# Mutating a minibinder against L-threonylcarbamoyladenylate synthase

The target was a bacterial L-threonylcarbamoyladenylate synthase.

Target sequence: MQTLHAEEAAIARAAELLRAGEVVAYPTETRYGLAVRFDDGDAIARLVAVKGRGDQPLSVLVSNHEMLERVVDPSAISRRARELMTRHWPGPLTLVLPGRNTLHRALRNAEGGVGVRISPDPVAAALVDAAGLPLTATSANLSSEPAASSAEEAALAGVALILDDGPRDGQPSTVAVVSGEAVKVLRAGGVAL

Starting binder: NTRKKLKYYAKTRIDIFDYLKISYEEAKETSLEVLKEQGYSEEELKLFEELLEEEPEKYFAEK

Predicted structure:
Amino acid sequence: MQTLHAEEAAIARAAELLRAGEVVAYPTETRYGLAVRFDDGDAIARLVAVKGRGDQPLSVLVSNHEMLERVVDPSAISRRARELMTRHWPGPLTLVLPGRNTLHRALRNAEGGVGVRISPDPVAAALVDAAGLPLTATSANLSSEPAASSAEEAALAGVALILDDGPRDGQPSTVAVVSGEAVKVLRAGGVAL
Amino acid sequence: NTRKKLKYYAKTRIDIFDYLKISYEEAKETSLEVLKEQGYSEEELKLFEELLEEEPEKYFAEK
């Protein structure tokens, strides 16, 4: 396990590890998160092992529309969802949208919805870009412990690399389910809806 | 830092707006409104406009 300051070379190294199916800890606009590539069941299993036990769906970070379409069924993105994306992304808003049928079950809720967001944090954004594919977004903590607010706190057993960009003490993202024109806020956070 | 955050914001806004088939001008106006509501200063809004103009032609060709 290695901790590197989140400069260009460290982000490139982290992206290589993610593509190889390793777990990386990284800062976001809220707290530190744990990432694996979204499409690798063995990598997801490693992430679950790092956290201990958890059965809540993992949300996903994307950085552009191409990645968004790999996660969300684009034909099911309603006008209301488009308005929320237009107003709040990038930003601390996680939208629960209809997930693609091929998405790993750890990423989908009971109704097939996936939580997705575009992070405004430059390090998180650069990491997703460098990896070239959607990444999981879950707090860097053992299950039932507080989310990590620093690289030191994110240093969990089984993490291959930690990107350090200083403390993160942001509010959690707002989580909202969008069903047609209806919006249901599941968690109030950094964006007021 | 603020410049880095605004650069990533500008890049992402153009990508999302191109995807949603929203014009460059509407993308700019909507983004400035949101940043102003978030408390960015007039100087920071001007920086955002400059960063937005630096985005690749690819993002503008469809609008």
């Amino acid at each position: 396990m290695q901790t590197l300051h989140a400069e260009e070379a460290a982000i490139a190294r982290a992206a290589e590890l993610l593509r190889a199916g390793e777990v990386v800890a990284y800062p976001t606009e809220t707290r530190y998160g744990l990432a694996v590539r979204f499409d690798d069941g063995d990598a997801i299993a490693r992430l679950v092992a790092v956290k201990g036990r958890g059965d809540q769906p993992l949300s996903v970070l994307v950085s552009n529309h191409e990645m968004l379409e790999r996660v969300v069924d684009p034909s099911a993105i309603s006008r209301r969802a488009r308005e929320l994306m237009t107003r709040h992304w990038p930003g601390p808003l996680t939208l629960v949208l209809p997930g693609r049928n091929t998405l790993h079950r750890a990423l989908r809720n009971a109704e097939g919805g996936v939580g997705v967001r575009i992070s405004p944090d430059p390090v998180a954004a650069a990491l997703v870009d460098a990896a070239g594919l959607p990444l999981t977004a879950t707090s860097a903590n053992l299950s039932s412990e507080p989310a990590a607010s620093s690289a030191e706190e994110a240093a969990l057993a089984g993490v291959a690399l930690i990107l350090d960009d200083g403390p993160r003490d942001g509010q959690p993202s707002t989580v909202a389910v969008v069903s047609g024109e209806a919006v249901k806020v599941l968690r109030a956070g950094g964006v007021a809806l | 830092n603020t410049r880095k955050k605004l650069k990533y914001y500008a890049k992402t806004r153009i990508d999302i707006f191109d995807y949603l088939k929203i014009s460059y001008e509407e993308a700019k106006e909507t983004s400035l409104e949101v940043l102003k509501e978030q408390g960015y200063s007039e100087e920071e809004l001007k920086l955002f406009e400059e960063l937005l103009e630096e985005e690749p032609e690819k993002y503008f060709a469809e609008k």

All structures and binding outcomes here were computed, and none was measured experimentally.

## 1. Positions 4 and 13

K to Y at position 4 with R to Y at position 13 was predicted to be a strongly affinity-reducing change. In the binder's first helix, R13 had hydrogen-bonded to the backbone of target T86 and W89. Y13 only lay against target P90, suggesting that a ring could not replace the long, flexible donor. Y4 merely grazed the target, and the binder's second helix lost hold of target R87.

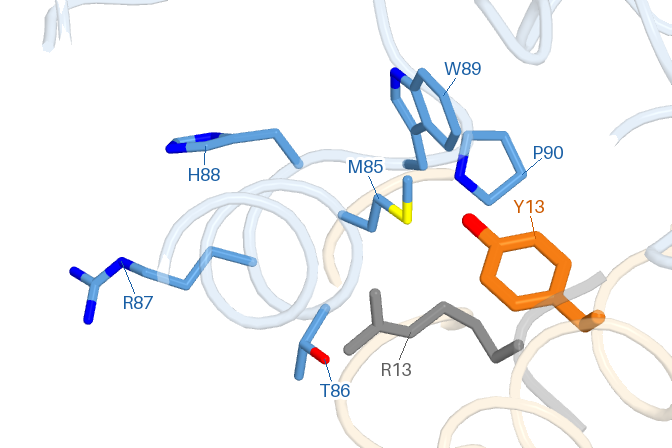
R to Y at position 13 beside target T86, W89 and P90, with the old side chain gray, the new one orange and target residues blue. The close-ups each come from a single predicted structure, whose polar contacts are dashed; a bond that most other predictions lack is treated as absent in the text.

## 2. Positions 4, 5, 17 and 34

The predicted outcome of K to Q at position 4, K to L at 5, F to Y at 17 and V to A at 34 was a large loss. L5 still met target P122 and Q4 stayed free, but Y17 left target T86 and the smaller A34 left R87. The binder shifted, and its E37 lost a salt bridge to that arginine.

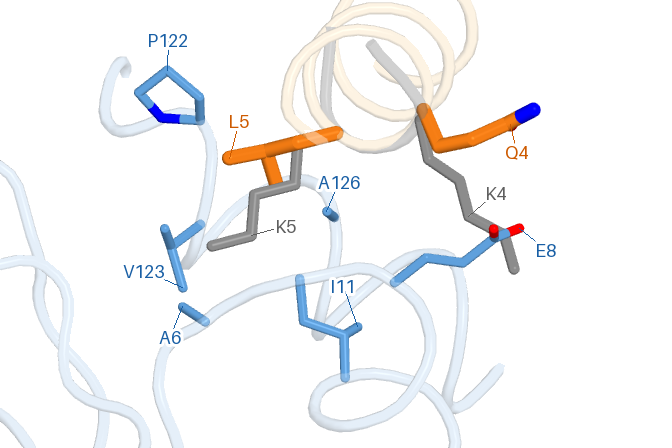
K to L at position 5 and K to Q at 4 near target P122, V123 and A126, with the old binder overlaid on the new pose.

## 3. Positions 4 and 20

The variant with K to R at position 4 and L to N at 20 was expected to bind more tightly than the parent sequence. R4 reached target P122, where lysine had made no lasting contact. N20 kept leucine's contact with target R82 and added hydrogen bonds to R82 and T86, so an amide seemed to suit these polar neighbors. Either mutation could have helped, and both were carried forward.

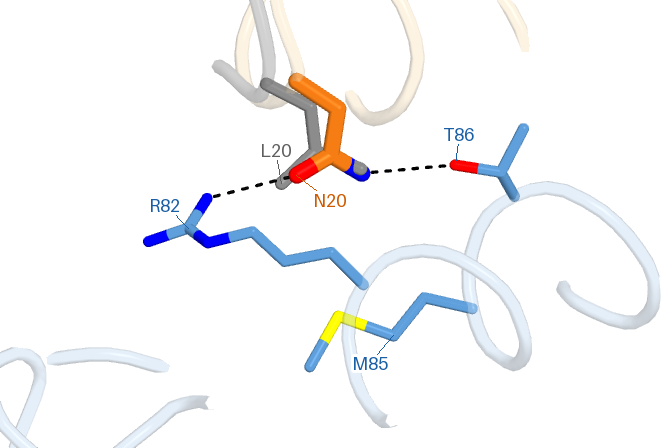
L to N at position 20 with target R82, M85 and T86.

## 4. Positions 11, 15, 17 and 37

Predicted binding with K to L at position 11, D to N at 15, F to L at 17 and E to R at 37 trailed far behind that of the parent sequence. L11 gave up the salt bridge to target D129, while R37 put a positive charge beside target R87, turning attraction into likely repulsion. N15 kept the hydrogen bonds to target H65 and L17 still touched T86, making the charge changes the likelier cause.

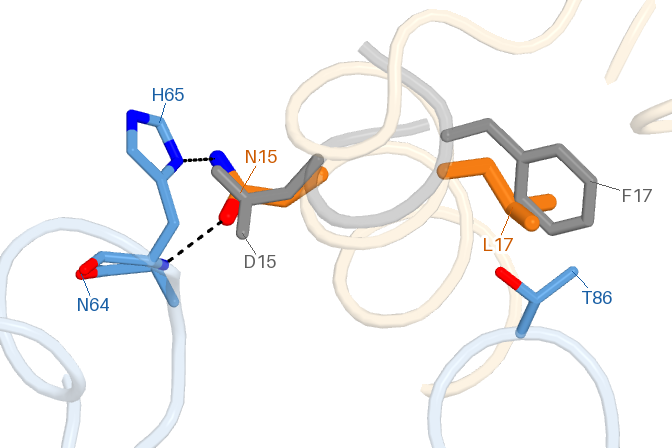
D to N at position 15 and F to L at 17 with target N64, H65 and T86.

## 5. Positions 4, 15 and 20

R to M at position 4, D to N at 15 and N to R at 20 made a sharply affinity-reducing combination in the model. M4 lost target P122, while N15 again held its hydrogen bonds. R20 stayed against target R82 but no longer hydrogen-bonded to it or T86, and pairing two arginines may have added a cost.

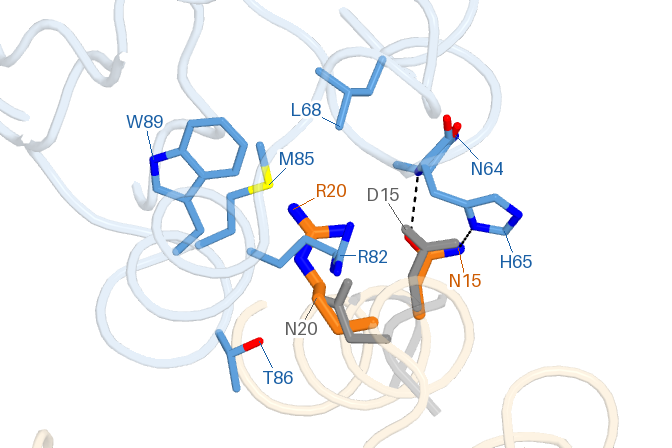
D to N at position 15 and N to R at 20 near target H65, R82 and T86.

## 6. Positions 9, 13, 19 and 20

For Y to W at position 9, R to P at 13, Y to S at 19 and N to L at 20, the computed outcome was a severe loss. The binder could not be placed reliably, so its new contacts were unknown. Proline may have disrupted the first helix, and serine was probably too small to replace Y19 against target H65, E69 and R82.

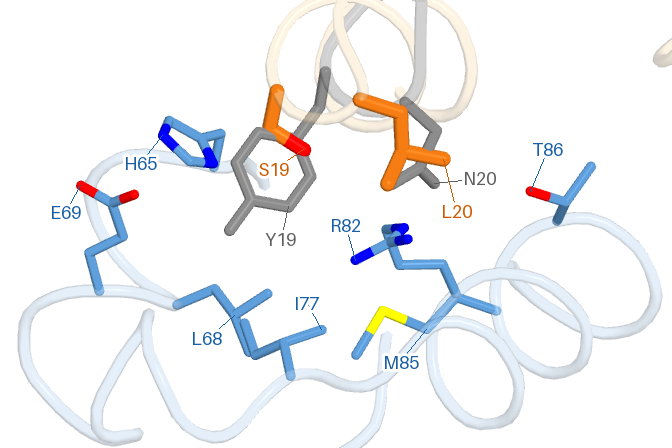
Y to S at position 19 and N to L at 20 near target H65, E69, R82 and T86.

## 7. Positions 5, 8, 15 and 16

With K to R at position 5, Y to D at 8, D to E at 15 and I to V at 16, the binder was expected to bind much less tightly than the parent sequence. R5 left target P122. Y8 had covered target P122, A125 and A126, whereas D8 only brushed P122, bringing a charge to a nonpolar patch. V16 exchanged target I118 for W89, and E15 retained the hydrogen bonds to H65.

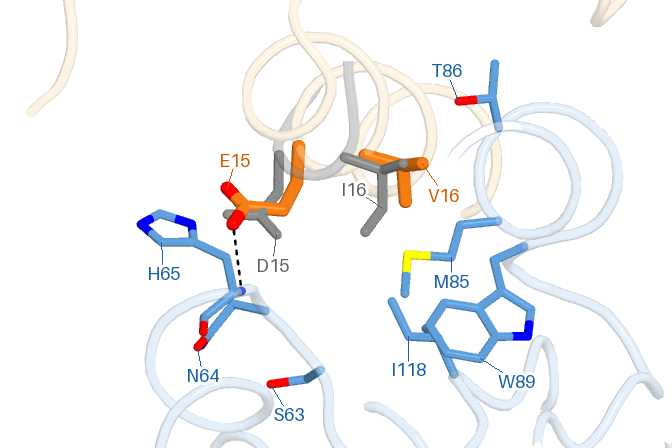
I to V at position 16 and D to E at 15 near target H65, M85, W89 and I118.

## 8. Positions 4, 8 and 9

Modelled binding with R to Y at position 4, Y to F at 8 and Y to E at 9 trailed that of the parent sequence. Y4 lost target P122, F8 settled against P120 and A125, and E9 remained on P90. The binder shifted, costing R13 its hydrogen bond to target W89 and rearranging D15's bonding to H65, so the effects spread beyond the mutated sites.

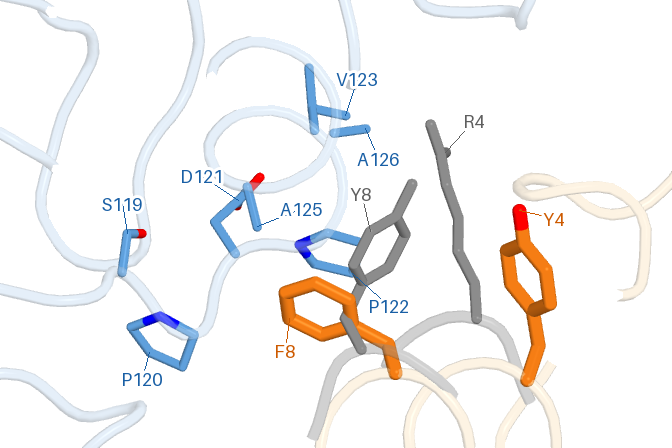
Y to F at position 8 and R to Y at 4 near target P120, P122 and A125.

## 9. Positions 8, 12 and 19

Y to T at position 8, T to I at 12 and Y to F at 19 formed a predicted affinity-enhancing change. Without the hydroxyl, F19 lost the hydrogen bond to target E69 but added contacts with L68, P74 and I77, apparently fitting a hydrophobic pocket. I12 offered a more nonpolar surface to the same target P90 and I118. T8 touched only target P122, and R4 gained a salt bridge to target D165. All three mutations entered the parent sequence, their separate contributions unresolved.

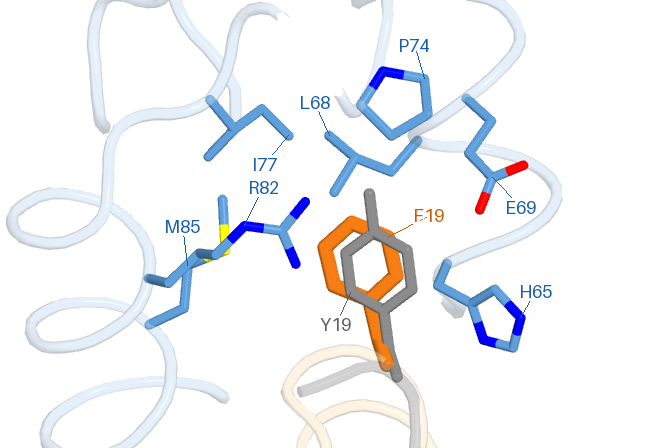
Y to F at position 19 among target H65, L68, E69, P74, I77 and R82.

## 10. Positions 13 and 30

The predicted outcome of R to K at position 13 with T to I at 30 was essentially no change. K13 hydrogen-bonded to the backbone of target T86, R87 and W89, suggesting that lysine could do arginine's job. I30, in the second helix, only skimmed target T86 and R87, while F19 slipped off E69. Neither mutation was kept.

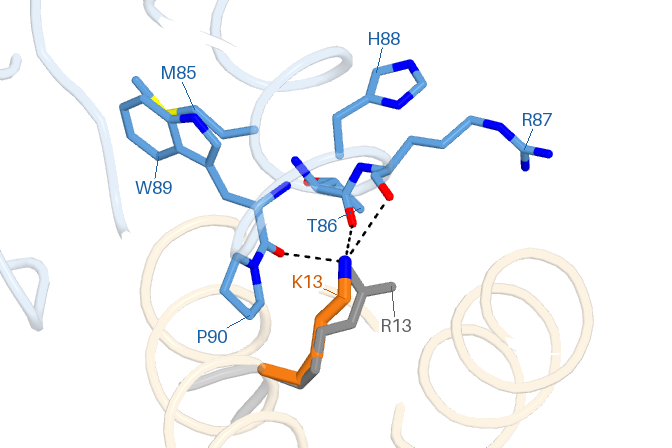
R to K at position 13 beside target T86, R87, W89 and P90.

## 11. Positions 4, 9 and 15

The variant carrying R to K at position 4, Y to K at 9 and D to Q at 15 was expected to bind far less tightly than the parent sequence. No dependable placement emerged, so contacts could not explain the result. The replaced residues had engaged target P122 and D165 (R4), P90 (Y9), and N64 and H65 (D15).

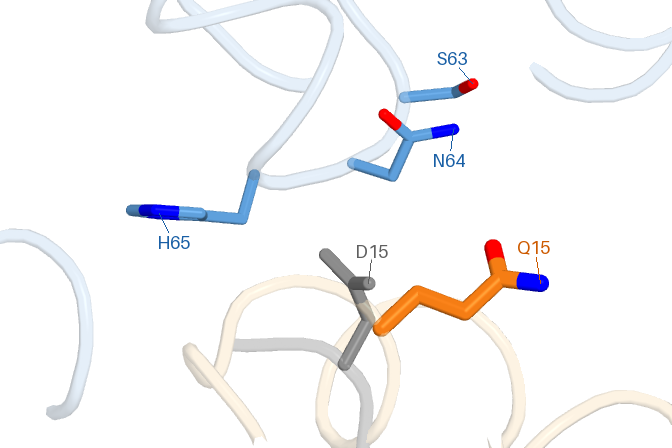
D to Q at position 15 near target S63, N64 and H65.

## 12. Positions 4, 12 and 19

Computed binding with R to K at position 4, I to P at 12 and F to Y at 19 fell short of the parent sequence's. K4 lacked the salt bridge to target D165. Y19 regained its hydrogen bond to target E69 but withdrew from L68, P74, I77 and R82, consistent with a pocket that preferred phenylalanine. P12 kept isoleucine's contacts, although proline may have strained the helix.

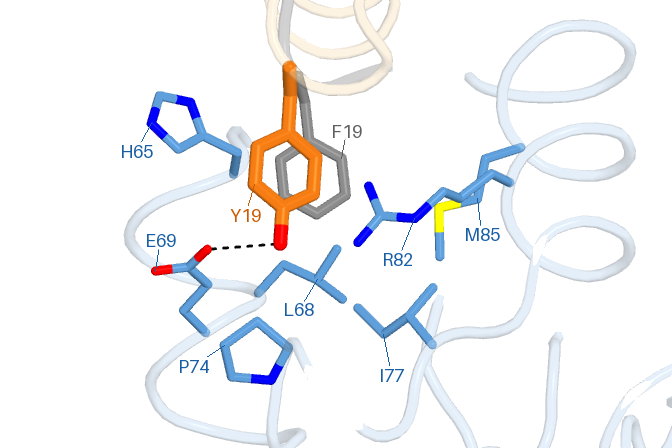
F to Y at position 19 among target H65, L68, E69, P74 and I77.

## 13. Positions 15 and 30

D to Q at position 15 with T to I at 30 was predicted to be roughly affinity-neutral. Q15 touched only target N64, giving up the hydrogen bonds to H65, and I30 made just glancing contact. Binder K11 also lost its salt bridge to target D129, so these polar links appeared dispensable here. The parent sequence stayed unchanged.

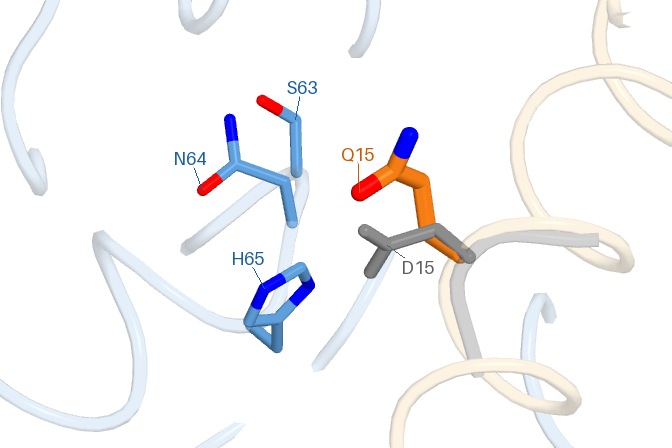
D to Q at position 15 with target S63, N64 and H65.

## 14. Positions 9, 22 and 34

The modelled outcome of Y to I at position 9, I to Y at 22 and V to A at 34 was a loss. I9 reached target P120 as well as P90, and Y22, in a binder loop, settled against target T86. A34, like valine, scarcely met target R87. However, R4's salt bridge to target D165 and N20's hydrogen bond to T86 disappeared, perhaps outweighing the added packing.

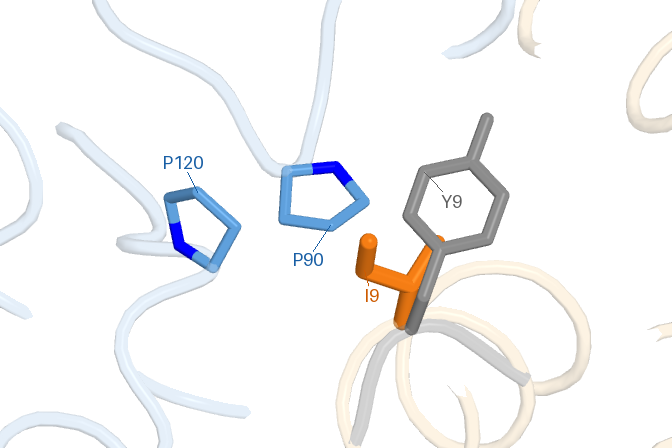
Y to I at position 9 with target P90 and P120.

## 15. Positions 13, 15, 30 and 56

Combining R to K at position 13, D to Q at 15, T to I at 30 and P to Y at 56 gave a variant expected to bind more tightly than the parent sequence. K13 and Q15 behaved as in variants 10 and 13, while I30 now rested against target R87. Y56, in the third helix, made no stable target contact. Removing proline may have helped indirectly, but it was never tested alone, and the contacts did not fully explain the gain. All four mutations were kept.

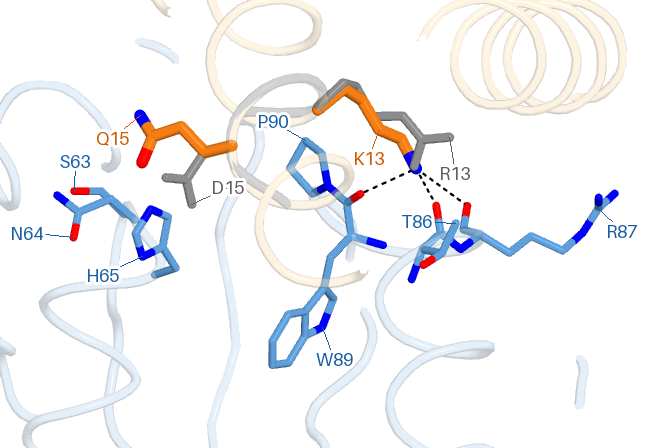
R to K at position 13 and D to Q at 15 near target N64, H65, T86, R87 and W89.

## What the predictions favor

Variant 15 was the best overall, with a confidently modelled interface and predicted binding far better than the starting binder's.

Final binder: NTRRKLKTYAKIKIQIFDFNKISYEEAKEISLEVLKEQGYSEEELKLFEELLEEEYEKYFAEK

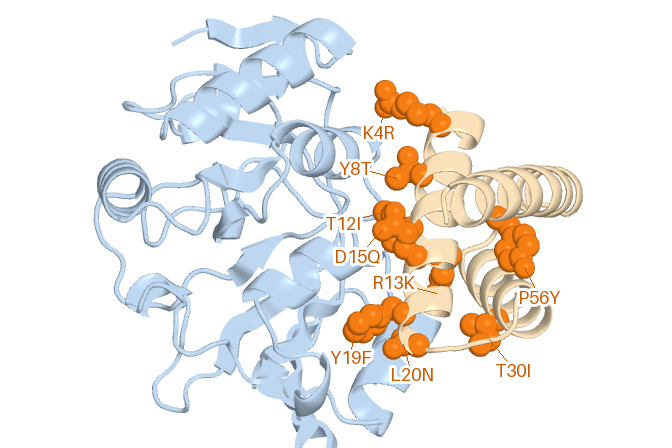
The final complex, with the target pale blue, the binder pale orange and side chains that differ from the start as orange spheres.

The binder's first helix carried most of the interface. The predictions favored phenylalanine at 19 for the pocket around target L68, P74 and I77, isoleucines at 12 and 16 against target I118, and aromatic rings at 9 and 17 against target P90 and T86. They also favored arginine at 4 near target D165, lysine or arginine at 13 for the backbone around target T86 and W89, and asparagine at 20 for target R82 and T86. Position 15 tolerated aspartate or glutamine. From the second helix, I30 and V34 flanked target R87, with E33 and E37 supplying complementary charge.

Variants with proline in the first helix, an acid at 8 or 9, tyrosine at 13, or arginine facing target R82 or R87 all had weaker predicted binding. Those features look best avoided, although each was tested only alongside other mutations.